The target was L-2-amino-thiazoline-4-carboxylic acid hydrolase from Burkholderiales, possibly a single domain of it.

Target sequence: MSDFFMRLLGFMAISRVLRRHGVPLAVIGDIERETYKAQLLTVPETERLAAGSQFMSPENQALLREQAAESATASHQSEFQQDFVYDFVEPGPGDTFEFGIDYKACGFCKFAASHGDEDILPNICGLDFVAYAARTIQLERTQTLAGGASHCNFGFSRLPS

Starting design: MKKKKEKYEEYLKYIKKILKLFIKKEAKKNYKEYFEFWMKNNGSKEDIEEKYKKQQKIFDELMKTLKRVLKKLKKLLKKQ

Predicted complex (target, then binder):
Amino acid sequence: MSDFFMRLLGFMAISRVLRRHGVPLAVIGDIERETYKAQLLTVPETERLAAGSQFMSPENQALLREQAAESATASHQSEFQQDFVYDFVEPGPGDTFEFGIDYKACGFCKFAASHGDEDILPNICGLDFVAYAARTIQLERTQTLAGGASHCNFGFSRLPS
Amino acid sequence: MKKKKEKYEEYLKYIKKILKLFIKKEAKKNYKEYFEFWMKNNGSKEDIEEKYKKQQKIFDELMKTLKRVLKKLKKLLKKQ
């Protein structure tokens, strides 16, 4: 279980409590984006850039292809019922990203549905943009499972410079 | 514009107040519930309590950062 996943579960837990105490979702989202940004920026810029380069590397893309295929197996889904299910996406004609991930099932969505917490999901999904930007990765995403789409369409590219 | 800024400031003050009194304990409880749910539904039969102790530091750091951000945002709004 990654530190990234555990941090987002933490933001979900905080969102749930703040919402129950009458704080509007827009206020919660703003505070959580600023909090996550503050956490991520404690990591030195050189390390964040190196993490971004590793994420975009051919080696990591090969690993993601293997992990995507494993996520879809019946044995994986039976054993890890609340885990992510996704496909690796190669860019096609007209695509602006270097590679993508289509999430067909989302662990956060599954947790939210099990706890009646679906209304906080857009704020949690919005944290993805903060996370990738901190590593100088441009995230392109126009639809989410949380928003009712059939999948989340992540597209990744390196920020210019 | 003034009315939205004043309302935002009121929510920041409210969050800081309830964070001190209630939210840390309640949010930690919800975090543990989410962690336990994840562990049980993802095939682990390991001691959930022992694994949670290792992950609790992540949540504690998040809460510290949240408090710091609330102070920073309140300061910025007062300067206006």

The 80-residue minibinder met the target with three helices. The first lay along target L18, H21, V23 and V27. The second placed Y31, Y34, F35, F37 and W38 against the target's N-terminal helix and the patch around F111 and H115. The third set F59, L62, M63 and L66 against target I14. All structures and binding effects here were computed, and only experiments could confirm them.

## Mutant 1: positions 26, 37 and 63

Changing E to L at position 26, F to I at position 37 and M to K at position 63 had no clear predicted effect. Leucine stayed against target V17 but could not hydrogen-bond to H21. The smaller I37 kept target F111 and H115 while losing Q82 and S114, and K63 left I14. These contacts seemed dispensable, though a new hydrogen bond from binder Y11 to target D30 may have compensated.

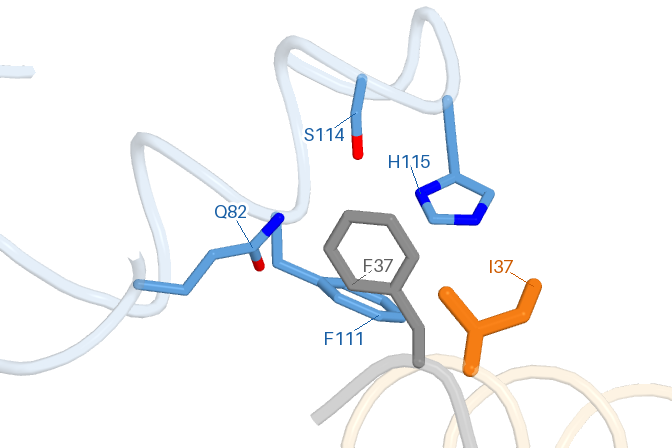
F to I at position 37 near target Q82, F111, S114 and H115, with the old side chain gray, the new one orange and target residues blue. Here and below, any dashes link polar atoms that lie close in one sampled model; some don't hold up in repeat predictions, and the text doesn't count them.

## Mutant 2: positions 41, 42 and 43

N to H at position 41, N to Y at position 42 and G to H at position 43 were together computed to be neutral. Positions 41 and 43 lost their backbone hydrogen bonds to target Q81 and E79. Y42 traded contact with target F80 for hydrogen bonds to the backbone of Q82 and D83, plausibly an even exchange.

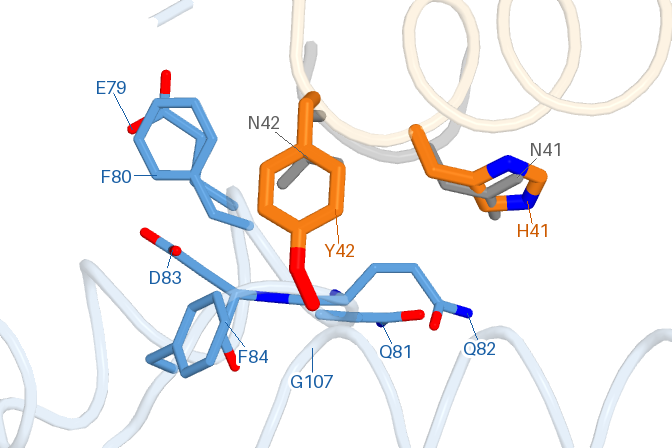
N to Y at position 42 and N to H at position 41, beside target E79 to F84.

## Mutant 3: positions 62 and 66

Predicted binding held steady with L to F at both position 62 and position 66. F62 retained target G10, F11 and I14, while F66 reached beyond I14 to L18, I31 and T35. This largely hydrophobic surface accommodated the rings, but binder Y31 lost its hold on target M6, and the extra bulk brought no net gain.

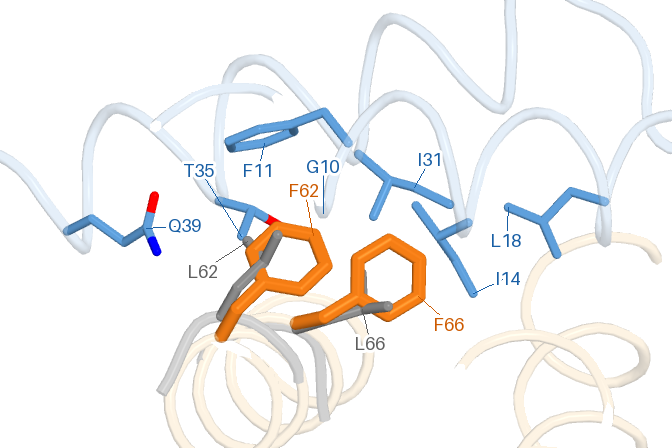
L to F at positions 62 and 66, with target F11, I14, L18, I31 and T35.

## Mutant 4: positions 15, 38 and 42

This mutant combined I to V at position 15, W to A at position 38 and N to S at position 42, and the predicted effect was negligible. V15 kept target L18 and V23 and added I31. The tryptophan had covered target M1, F5, Q82, D83 and F111, whereas alanine reached only M1, and S42 merely grazed the surface. Broad contact apparently did not make W38 essential.

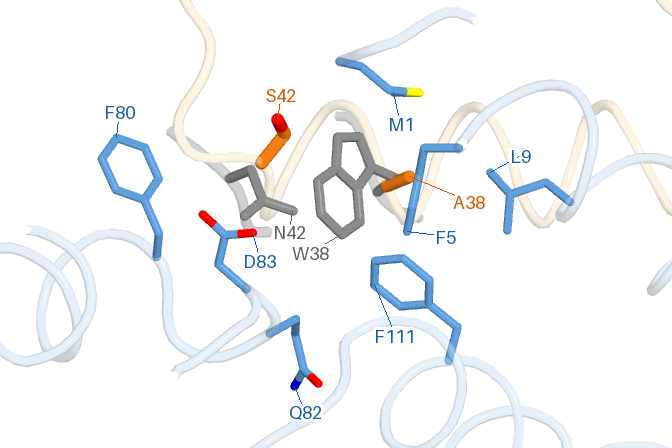
W to A at position 38 and N to S at position 42, near target M1, F5, F80 and F111.

## Mutant 5: positions 26 and 58

E to V at position 26 with I to E at position 58 was predicted neither to improve nor to impair binding. Valine preserved the contact with target V17 without the hydrogen bond to H21. I58 had rested on target D3 and R7, but glutamate only brushed R7, forming no salt bridge despite the opposite charge.

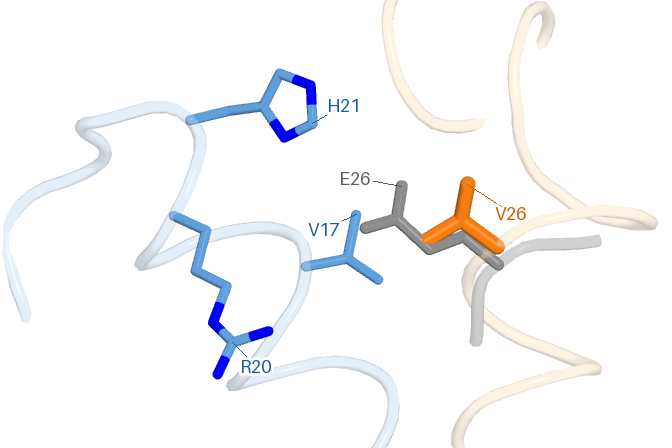
E to V at position 26, with target V17, R20 and H21.

## Mutant 6: positions 37, 38 and 41

The computed result was about the same as the running best after F to H at position 37, W to E at position 38 and N to S at position 41. Both new side chains at 37 and 38 lost target F111 and touched F80, while S41 met E79. Tolerance of these polar replacements suggested that this end of the second helix contributed little.

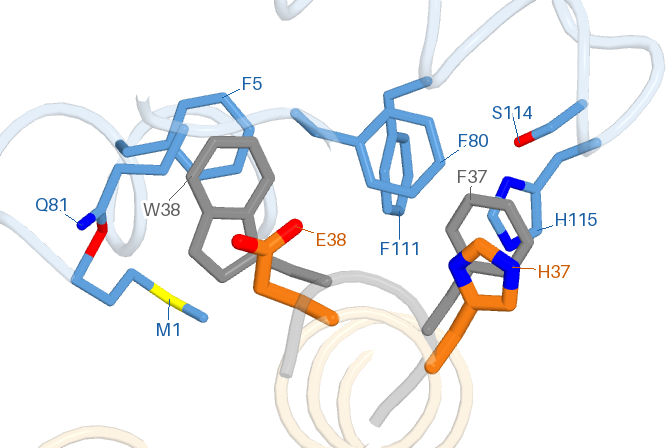
W to E at position 38 and F to H at position 37, near target F5, F80, F111 and H115.

## Mutant 7: positions 41 and 43

N to K at position 41 with G to E at position 43 was computed to be strongly favorable. The backbone hydrogen bonds to target Q81 and E79 disappeared, and neither new residue made a steady target contact. Elsewhere, binder L19 gained target V17 and L18, and binder I23 gained A13.

Direct contacts did not explain the gain. Charged side chains suit exposed positions, and replacing glycine may have restrained the loop, although H43 had brought no benefit in mutant 2. Both changes were carried forward in the new running best.

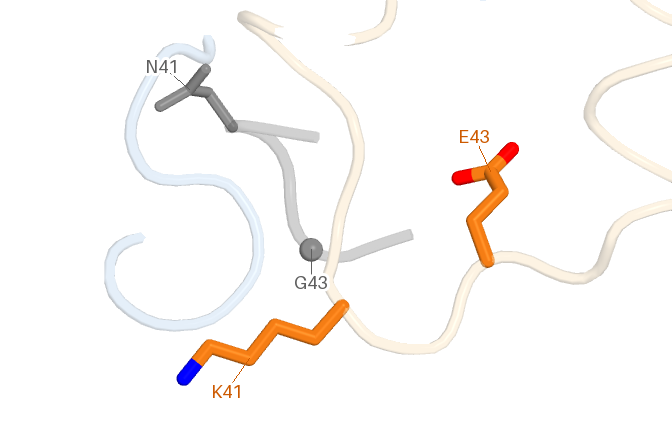
N to K at position 41 and G to E at position 43, with the old binder overlaid on the new pose and no target residue close enough to draw.

## Mutant 8: positions 18, 31 and 35

The predicted effect of I to Y at position 18, Y to K at position 31 and F to G at position 35 was sharply negative. Position 18 lost target H21 and position 35 lost M1, while position 31 had no steady contact before or after. Binder L19 also left target V17 and L18. Removing two aromatic rings and putting glycine in a helix may have weakened the binder's own fold, but no change was isolated.

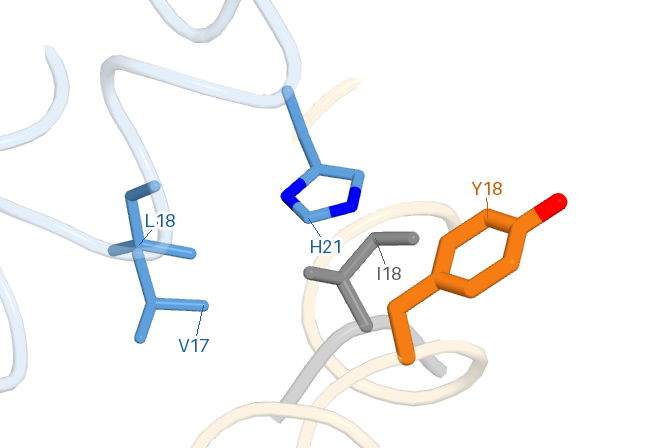
I to Y at position 18, with target V17, L18 and H21.

## Mutant 9: positions 11, 19 and 55

Y to H at position 11, L to Y at position 19 and Q to M at position 55 left predicted binding essentially unchanged. H11 kept target P24 and V27 but lost V23, and M55 hardly reached M6. Y19 gave up target V17 and L18, so those leucine contacts were unlikely to explain mutant 7's gain alone.

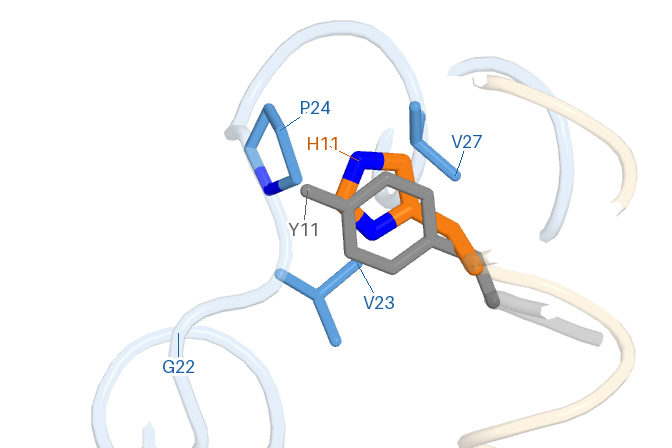
Y to H at position 11, with target G22, V23, P24 and V27.

## Mutant 10: positions 38 and 42

On this running best, W to A at position 38 and N to S at position 42 were computed to make little difference. Alanine touched target M1 in place of the tryptophan's packing and backbone hydrogen bond at Q82. Position 42 skimmed target E79 either way. Once more, the large ring appeared optional.

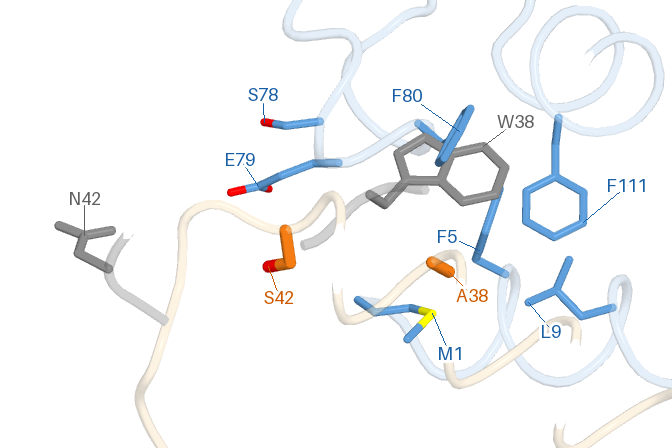
W to A at position 38 and N to S at position 42, near target M1, F5, E79 and F80.

## Mutant 11: positions 15, 30 and 62

I to L at position 15, N to I at position 30 and L to G at position 62 were predicted to impair binding severely. L15 exchanged target V23 for I31. I30 reached target M12 and F111 but lost the asparagine's hydrogen bonds to R16 and the L9 backbone. G62 abandoned target G10, F11 and I14, probably leaving a hydrophobic gap and a less stable helix.

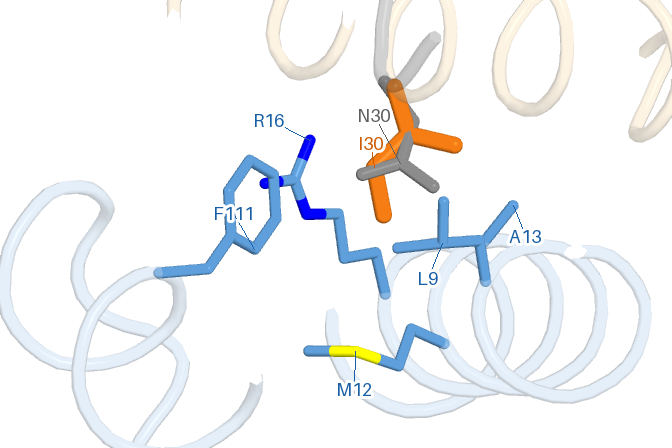
N to I at position 30, with target L9, M12, A13, R16 and F111.

## Mutant 12: positions 15 and 30

I to L at position 15 with N to M at position 30 was computed to be unfavorable. L15 lost target L18. Methionine packed widely but could not replace the asparagine's hydrogen bonds, and binder K29 came near the like-charged target R16. Either change could have been responsible. The milder loss than in mutant 11 was consistent with L62 mattering, though position 30 also differed.

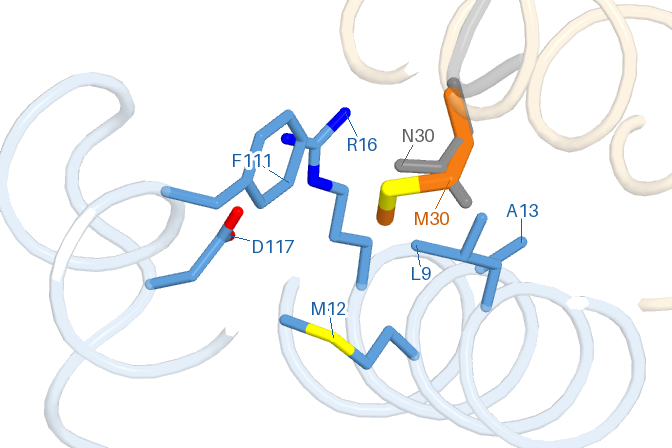
N to M at position 30, with target L9, M12, A13, R16, F111 and D117.

## Mutant 13: positions 34, 35 and 66

For Y to M at position 34, F to D at position 35 and L to A at position 66, the predicted effect was strongly negative. M34 kept target L9 but moved from M1 and F5 to F108 and F111. D35 lost target M1, and A66 lost I14 and I31. Aspartate favors neither helices nor hydrophobic surfaces, making it a plausible but unproven cause.

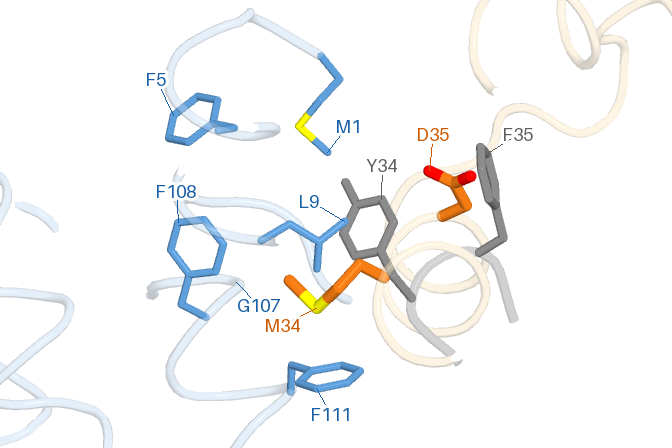
Y to M at position 34 and F to D at position 35, near target M1, F5, L9, F108 and F111.

## Mutant 14: positions 7, 54 and 66

K to Y at position 7, K to R at position 54 and L to A at position 66 were together predicted to improve binding. Position 7 made no steady contact either way. Arginine preserved the lysine's salt bridge to target D3 and contact with M6, and added packing against D3. A66 again lost target I14 and I31, which suggested that the aromatic replacements mattered more in mutant 13.

The pose shifted, and binder Y11 gained a hydrogen bond to target D30. No single change could be credited, and all three passed into the running best.

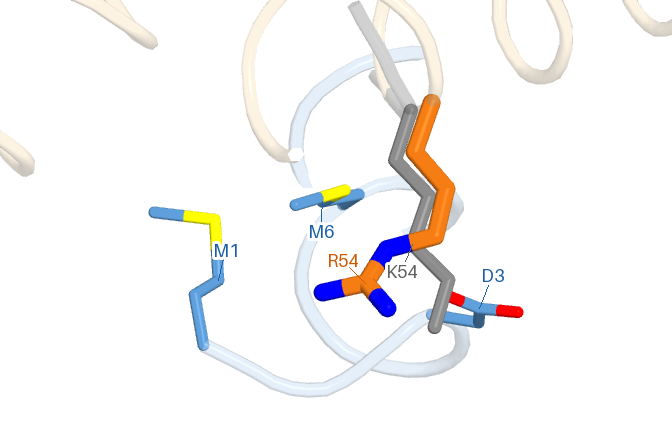
K to R at position 54, with target M1, D3 and M6.

## Mutant 15: positions 3 and 37

K to E at position 3 with F to Y at position 37 was computed to be neutral. Position 3 stayed off the target. Y37 kept target F111, S114 and H115 and added a hydrogen bond to S114, which may only have repaid the cost of taking its hydroxyl out of water.

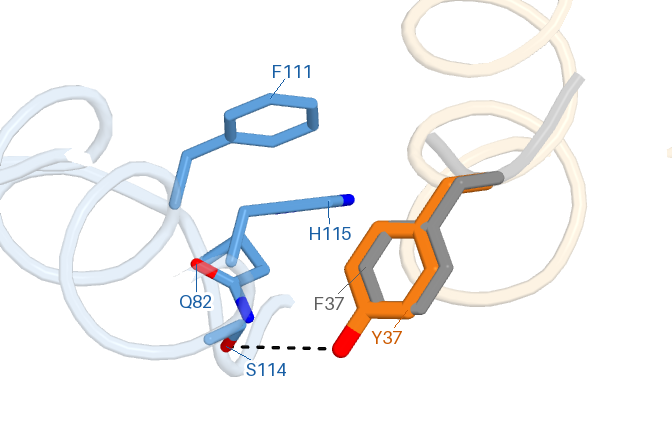
F to Y at position 37, with target Q82, F111, S114 and H115.

## The final design

Mutant 14 was the best overall, combining Y7, K41, E43, R54 and A66. It was predicted to bind far better than the start, with a confidently modelled interface in which E43 now hydrogen-bonded to the backbone of target M1.

Final sequence: MKKKKEYYEEYLKYIKKILKLFIKKEAKKNYKEYFEFWMKKNESKEDIEEKYKRQQKIFDELMKTAKRVLKKLKKLLKKQ

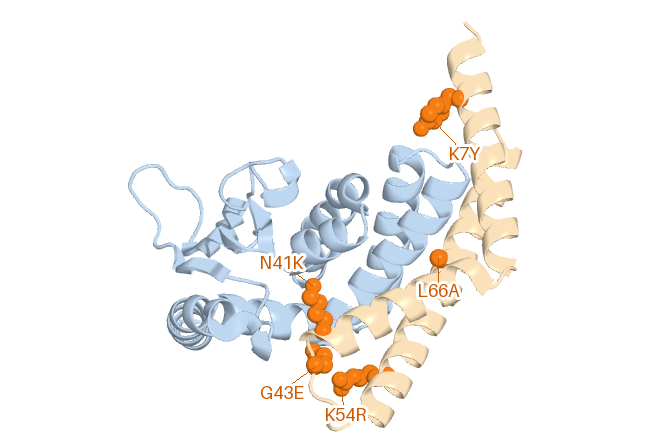
The final complex, with the target pale blue, the binder pale orange and side chains that differ from the start as orange spheres.

## What the target wants

The predictions favored hydrophobic coverage of the target's N-terminal helix. Binder Y31, Y34 and F35 covered the stretch from M1 to R16, while F59 and L62 met G10 and I14. Leucine or phenylalanine suited position 62. Around this core, the best design had I15 against target I31, N30 hydrogen-bonded to R16, Y11 bonded to D30 and a positive side chain at 54 paired with D3. It also carried the charged K41 and E43, which arrived with the largest predicted gain.

Binder positions 26, 37, 38, 42 and 66 tolerated varied side chains, and extra bulk or hydrogen bonds there gave no clear benefit. The predictions argued against glycine at 35 or 62, aspartate at 35, stripping aromatic rings from 31, 34 and 35, and pairing L15 with a hydrophobic residue at 30. Each warning came from combined changes, so individual contributions remained uncertain.